Side-chain swaps in a minibinder against a Robinsoniella transposase

The surface this binder covers is almost entirely helical, a mix of hydrophobic and charged side chains on a PD-(D/E)XK nuclease family transposase from Robinsoniella. The target sequence may represent just one domain of that protein.

Target: MLEPENELLQWAKFLNGKREEDFKEMAEKNEYINEAYQILKNISADDRKRIEYESREKAIRDYNHLIYMAKKEGVEEGMEKGREAGIEAFIQDNTEEGITHERIVEKLQKHFNLDLVSAEEYYEKYR

Starting binder, 87 residues: SFDFDEEEEEDLSEEEKEERAEKLPPMLFILFTIINFLDQAIAFIAAEASGSDSPEARSKIRALRYLRAYVQSMADVVQRRLRRLLQ

Co-folded model of the target and the binder:
Amino acid sequence: MLEPENELLQWAKFLNGKREEDFKEMAEKNEYINEAYQILKNISADDRKRIEYESREKAIRDYNHLIYMAKKEGVEEGMEKGREAGIEAFIQDNTEEGITHERIVEKLQKHFNLDLVSAEEYYEKYR
Amino acid sequence: SFDFDEEEEEDLSEEEKEERAEKLPPMLFILFTIINFLDQAIAFIAAEASGSDSPEARSKIRALRYLRAYVQSMADVVQRRLRRLLQ
Repeated sequence: MLEPENELLQWAKFLNGKREEDFKEMAEKNEYINEAYQILKNISADDRKRIEYESREKAIRDYNHLIYMAKKEGVEEGMEKGREAGIEAFIQDNTEEGITHERIVEKLQKHFNLDLVSAEEYYEKYR
Repeated sequence: SFDFDEEEEEDLSEEEKEERAEKLPPMLFILFTIINFLDQAIAFIAAEASGSDSPEARSKIRALRYLRAYVQSMADVVQRRLRRLLQ
């Protein structure tokens, strides 16, 4: 009996409770938050149970997708850093060997599949 | 040597990242659950008003969308924090 209303109240308290600025903003808009709470309270217990179940299932999927995307982004960043470190080492080694600017840029284009502009930019960065 | 094998704080930072990531998932799960609940409640109200242009239904949907936007803004902050910790 009291438990369904307590659940909605706990949701409202959770939404209200974290930050002073968020709390003040919600308090200023109290009429809208209260109206939303009353609407949610009027959903039948059966419909609420179904909606809660489906919402929880989707939340699991949404969370798993977020983790997947975040890990994918990290791997892609690491691969780019590794590629750039290789370019740096290549330029420094060739420069120490006395190889000319033009030859180094030509080798960069071939070995790293870079266009001329990019190869020149890397050469100037790491020469 | 540097007393900073603890400056391998990057290892400690990785461990710290993992610890913070553990605290964020329950919070995000709750926020996503609330957002998805609001979306389904909106759809439920819209379906009840199907074929009828009800000012009352529009008013209810607007109120629920306002709450949803607020919760979404919190979820966005938490998501960005989690993403940074995992990268």

All structures and changes in binding described here are predictions, and none has been measured. Every swap is in the binder, and each mutant is built from and compared with the running best, initially the starting design, which the model cannot place on the target with confidence.

What does K60->F do in the binder's third helix? Computed binding goes down. An aromatic ring replaces a flexible positive side chain, but neither design has a reliable placement, so contacts cannot explain the loss.

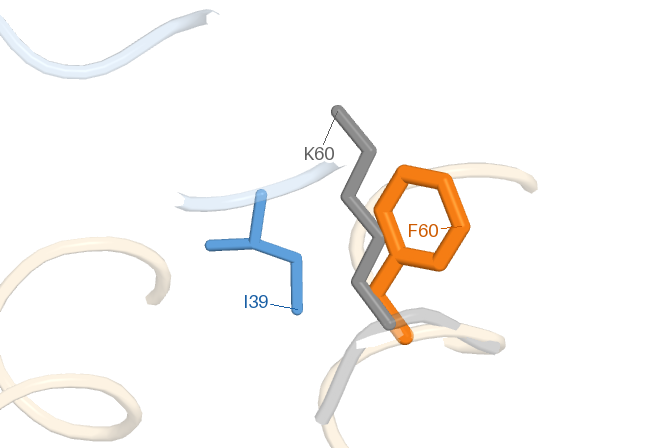
K60->F beside target I39, with the old side chain gray, the new one orange and target residues blue. Throughout, dashed lines are the polar contacts of just the one model drawn; a bond that most other predictions lack is treated as absent in the text.

Does R81->K, in the same helix, make a difference? Predicted binding stays about level. The swap preserves the positive charge, the placement remains uncertain, and the starting design stays the running best.

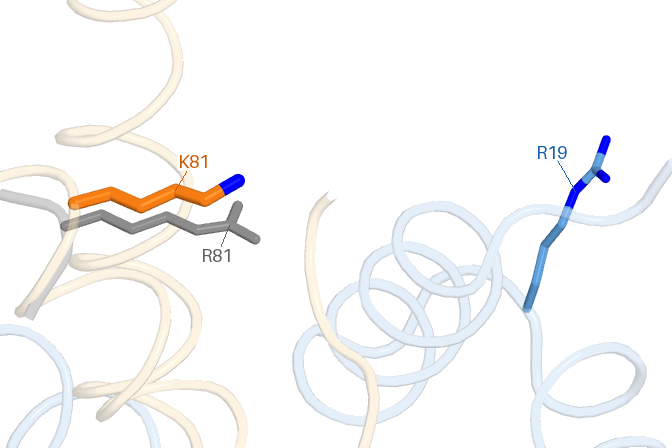
R81->K with target R19.

How does Q40->R fare in the binder's second helix? It brings a large predicted gain. The binder now takes a defined position, with R40 lying against target I51 and E54 and forming a salt bridge to E54. Arginine offers both a hydrocarbon stem and a positive tip, which plausibly anchor the helix despite the like charge of target R61 nearby. This mutant becomes the running best.

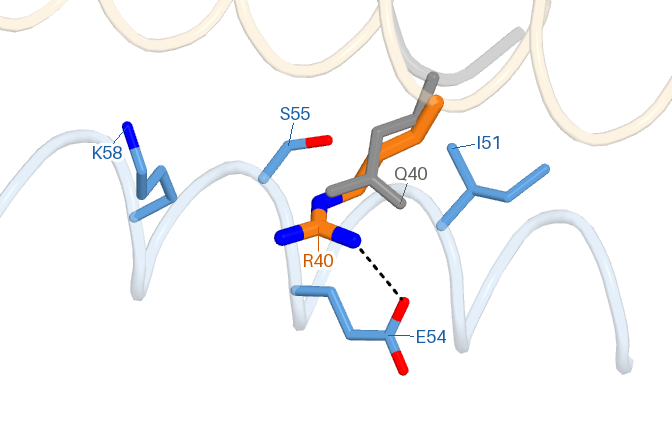
Q40->R with target I51, E54, S55 and K58.

What follows from P25->Y, early in the second helix? The mutant underperforms badly in silico. The binder's proline rested on target Y63, and with tyrosine the whole placement becomes uncertain. The large ring may fit this spot poorly, and the swap is dropped.

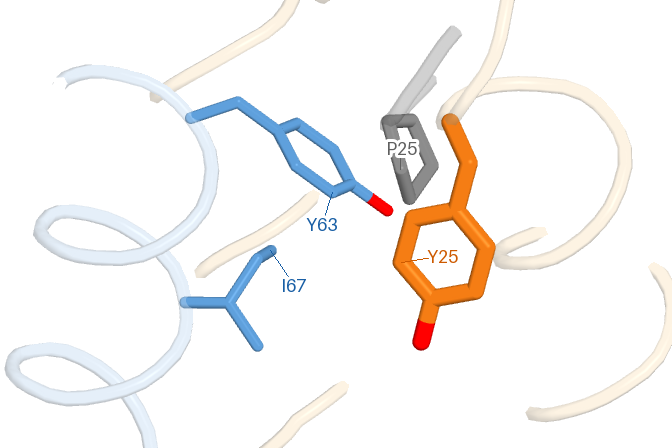
P25->Y with target Y63 and I67.

What about S73->L in the third helix? The modelled interaction gets much weaker. Neither side chain touches the target consistently. Elsewhere, binder L64 gains target A36, while binder T33 and A41 lose target R56 and L40. The effect may be indirect, but the contacts leave its size unexplained.

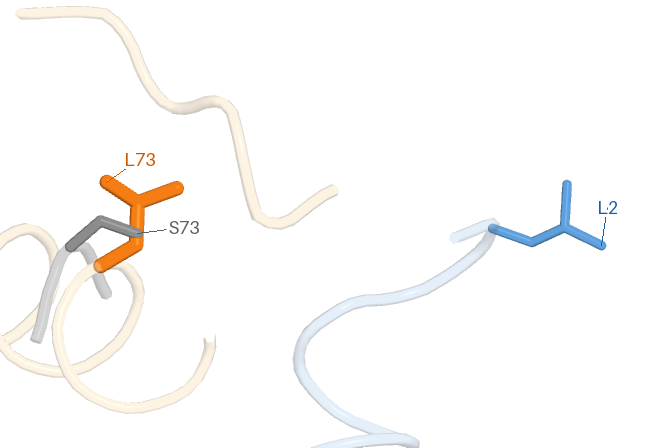
S73->L with target L2.

How does P25->K + L31->F + R40->K + L64->I compare? Computed binding falls sharply. Binder K25 still meets target Y63, but F31 loses the leucine's contact with target L8, and I64 only grazes target I39 and L40. Binder K40 stays beside target E54 without the salt bridge, so a positive charge does not guarantee that pairing. Any of these swaps could contribute, and none is kept.

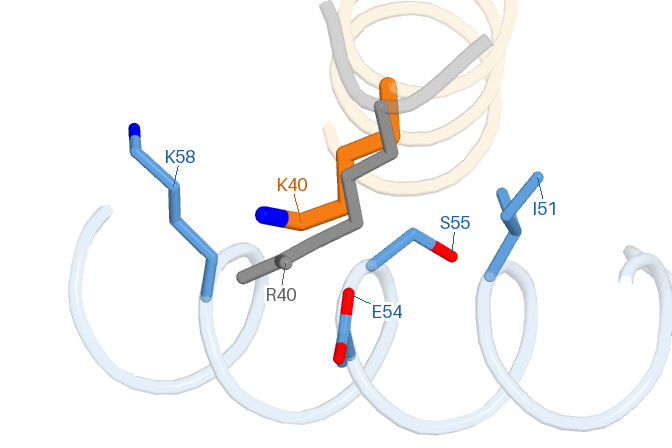
R40->K with target I51, E54, S55 and K58.

What happens with R40->V + A63->E? The result is a large predicted loss, with no dependable placement. Valine cannot form the salt bridge to target E54, and glutamate puts a negative charge where the binder's alanine brushed target E35 and I39. Both are plausible costs, and this mutant cannot separate them.

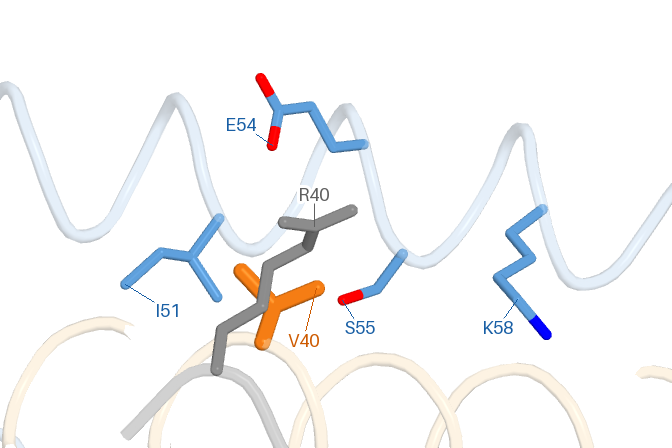
R40->V with target I51, E54, S55 and K58.

Where does P25->M + F44->S lead? By the model, this mutant is far less likely to bind, and its position is unresolved. Binder P25 had touched target Y63, while F44 in the second helix covered target I43, D47 and I51. Small, polar serine would leave much of that patch bare, though the methionine may also matter. The running best still carries only Q40->R.

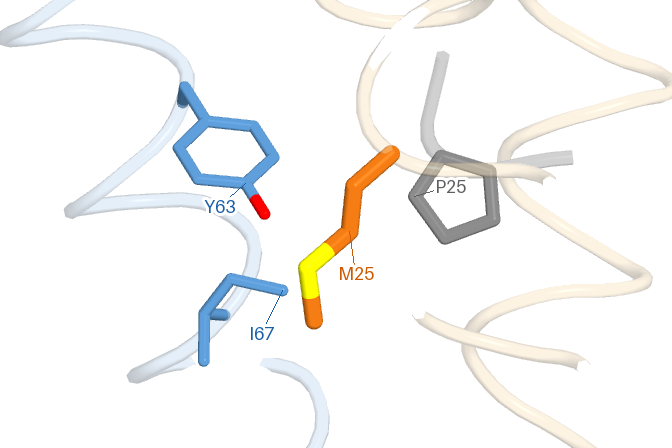
P25->M with target Y63 and I67.

What comes of T33->Y + F44->L, both in the second helix? The mutant outperforms the running best in silico. Binder T33 reached only target R56, whereas Y33 spans target A12, L15, N16, S55 and R56 and hydrogen-bonds to N16. Binder L44 retains only target D47 of the ring's former partners. The tyrosine's reach is the likelier source of the gain, although it is not tested alone. Both swaps are carried forward.

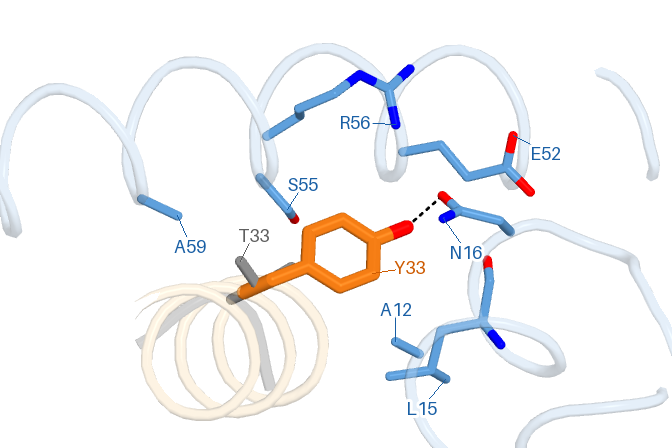
T33->Y with target A12, L15, N16, E52, S55, R56 and A59.

How does the binder respond to F32->I + Y33->E + F37->M + L64->Q? The modelled interaction weakens greatly, and the model no longer settles on a placement. Binder F32 had lain against target A59, D62, Y63 and L66, F37 against target L15, I51 and E52, and L64 against target A36, I39 and L40. Losing three rings, including Y33, while adding polar groups probably disrupts this hydrophobic face, but no single swap can be blamed.

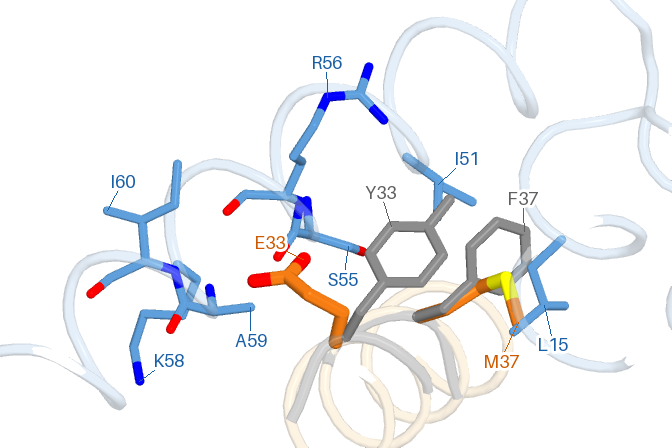
Y33->E and F37->M laid onto the earlier design's pose, with target L15, I51, S55, R56 and A59.

What is the effect of F4->W + Y33->I? Computed binding goes down. Binder position 4 sits in a loop and has no lasting target contact with either ring. Binder I33 touches target R56 and A59 but gives up A12, L15, S55 and the hydrogen bond to N16. This suggests that hydrophobicity alone cannot replace tyrosine's length and hydroxyl, so the running best stands.

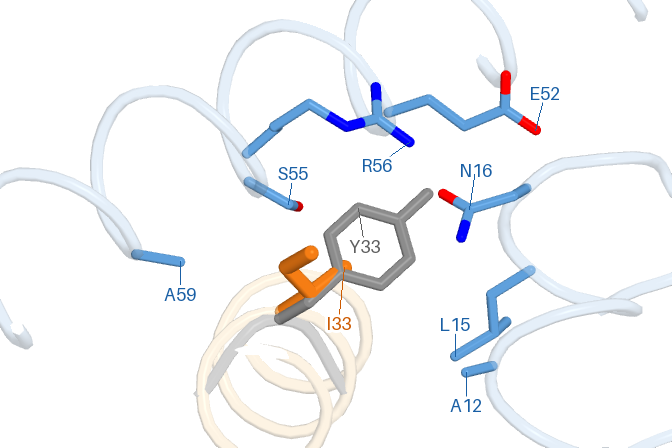
Y33->I with target A12, L15, N16, S55, R56 and A59.

What does P25->L + F32->L + F37->V + A41->L do along the second helix? It gives a predicted gain. Binder L25 adds target I67 to Y63, and L32 keeps all of the phenylalanine's partners. Binder V37 trades target L15, I51 and E52 for L40 and S55, retaining a backbone hydrogen bond to S55. Binder L41 sits against target I39 and L40, where alanine made only glancing contacts. Meanwhile, binder Y33 moves its hydrogen bond from target N16 to the backbone of E52. Aliphatic side chains seem to fit these patches well as a set, and all four join the running best.

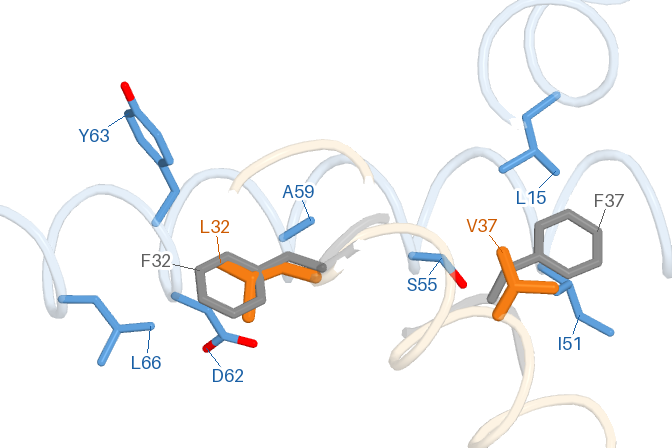
F37->V and F32->L with target L15, I51, S55, A59, D62, Y63 and L66.

How does Y33->E + N36->E turn out? It underperforms by a wide margin in silico. Binder E33 touches target R56 and A59 but loses L15, S55 and the bond to the E52 backbone. Binder N36 had hydrogen-bonded to target D62, whereas E36 places a like charge beside it while forming a salt bridge with target K58. That bridge apparently cannot offset the combined costs.

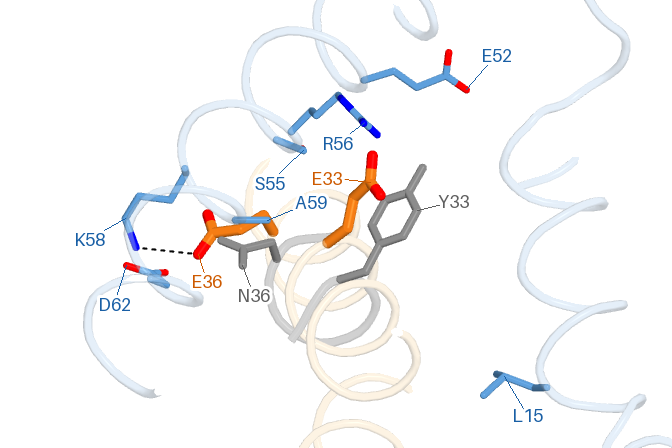
Y33->E and N36->E with target L15, E52, S55, R56, K58 and D62.

What results from L25->K + L28->P + F29->K + L67->A? Computed binding drops steeply, and the binder shifts on the target. Binder K25 loses target I67, and K29 loses target A59 and I60, though both stay by target Y63, as does P28. Binder A67 still meets target Y32 and I33, but binder I30 and L31 leave target L8. Charges on a hydrophobic face and a proline inside a helix are both likely liabilities.

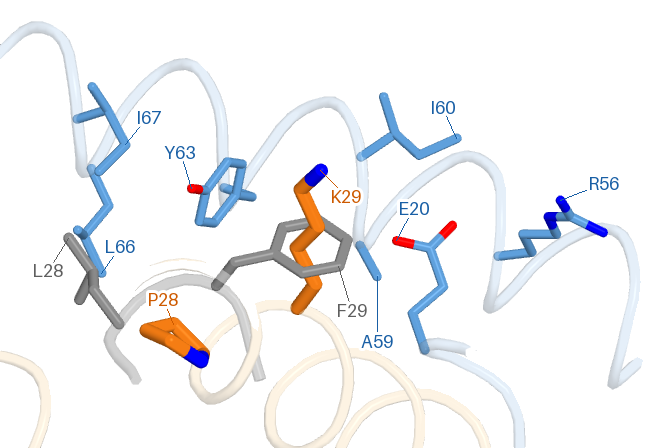
F29->K and L28->P with target A59, I60, Y63, L66 and I67.

Does F29->M + L67->V change the picture? The modelled interaction gets weaker. Binder M29 keeps target A59, I60 and Y63, and V67 keeps target Y32 and I33, although binder Y33 loses its hydrogen bond. The replacements may fill their sites less fully, but the unchanged partners leave that uncertain.

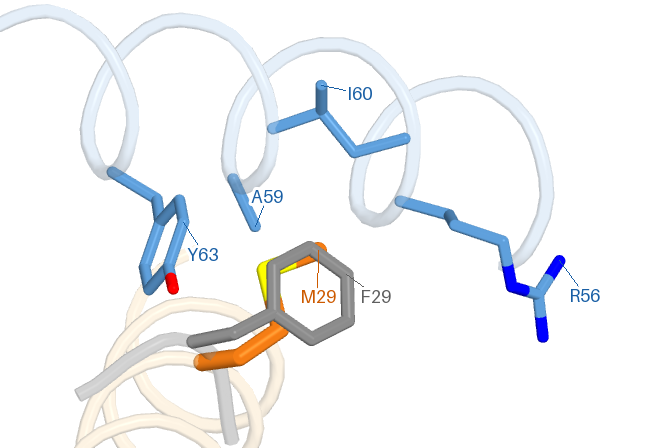
F29->M with target R56, A59, I60 and Y63.

What does Q79->K do in the third helix? It produces a large predicted loss. Both side chains lie against target L66, while binder I30 loses target L8, V37 loses its packing with target S55, and Y33 loses its hydrogen bond. A charge beside leucine may be unfavorable, though the local contacts do not explain so large a drop.

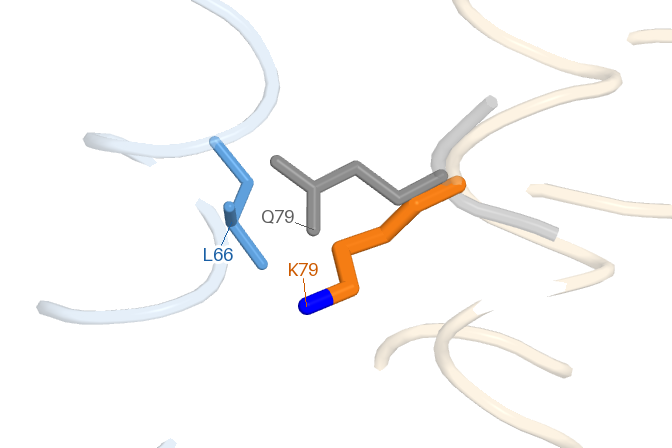
Q79->K with target L66.

And what of I34->V + Q87->K? The mutant is less likely to bind, by the model. Binder V34 still touches target W11, and the terminal K87 keeps target G74 while adding a salt bridge to target E77. However, binder M27 and I30 lose target L8, and Y33 loses its hydrogen bond. A salt bridge at the edge may be worth less than these central contacts, and neither swap is kept.

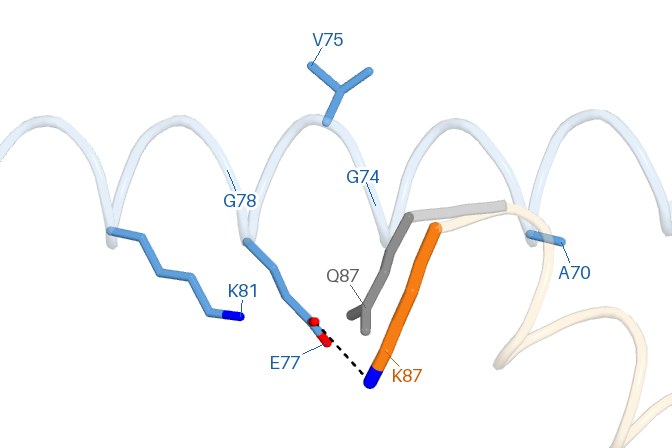
Q87->K with target A70, G74, E77, G78 and K81.

The overall best carries P25->L + F32->L + T33->Y + F37->V + Q40->R + A41->L + F44->L. It has a confidently modelled interface and far outperforms the starting design in silico.

Final binder: SFDFDEEEEEDLSEEEKEERAEKLLPMLFILLYIINVLDRLIALIAAEASGSDSPEARSKIRALRYLRAYVQSMADVVQRRLRRLLQ

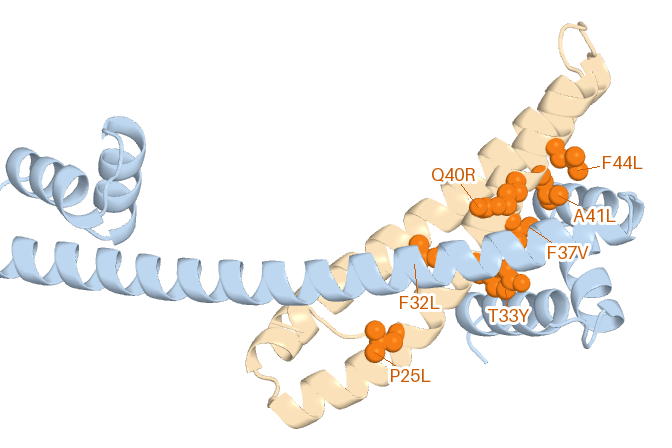
The final complex, with the target pale blue, the binder pale orange and side chains that differ from the start as orange spheres.

Against this target, the predictions favor a largely hydrophobic second helix with a few well-placed polar groups. The clearest preference is arginine at binder position 40, paired with target E54. Tyrosine at binder 33 reaches target L15, S55 and R56 and bonds to the E52 backbone, while neutral asparagine at binder 36 suits target D62. Binder L25, F29 and L32 surround target Y63, V37 and L41 cover target L40, and I30 and L31 meet target L8. From the third helix, binder L64 and L67 cover the target stretch from Y32 to I39. Many of these preferences rest on combined swaps, so their individual weights are uncertain.

The predictions argue against tyrosine at binder 25, leucine at 73 and lysine at 79. Less directly, they disfavor replacing binder R40, shortening Y33, putting charges or an internal proline on the hydrophobic face, and gaining a salt bridge at the expense of central packing and hydrogen bonds.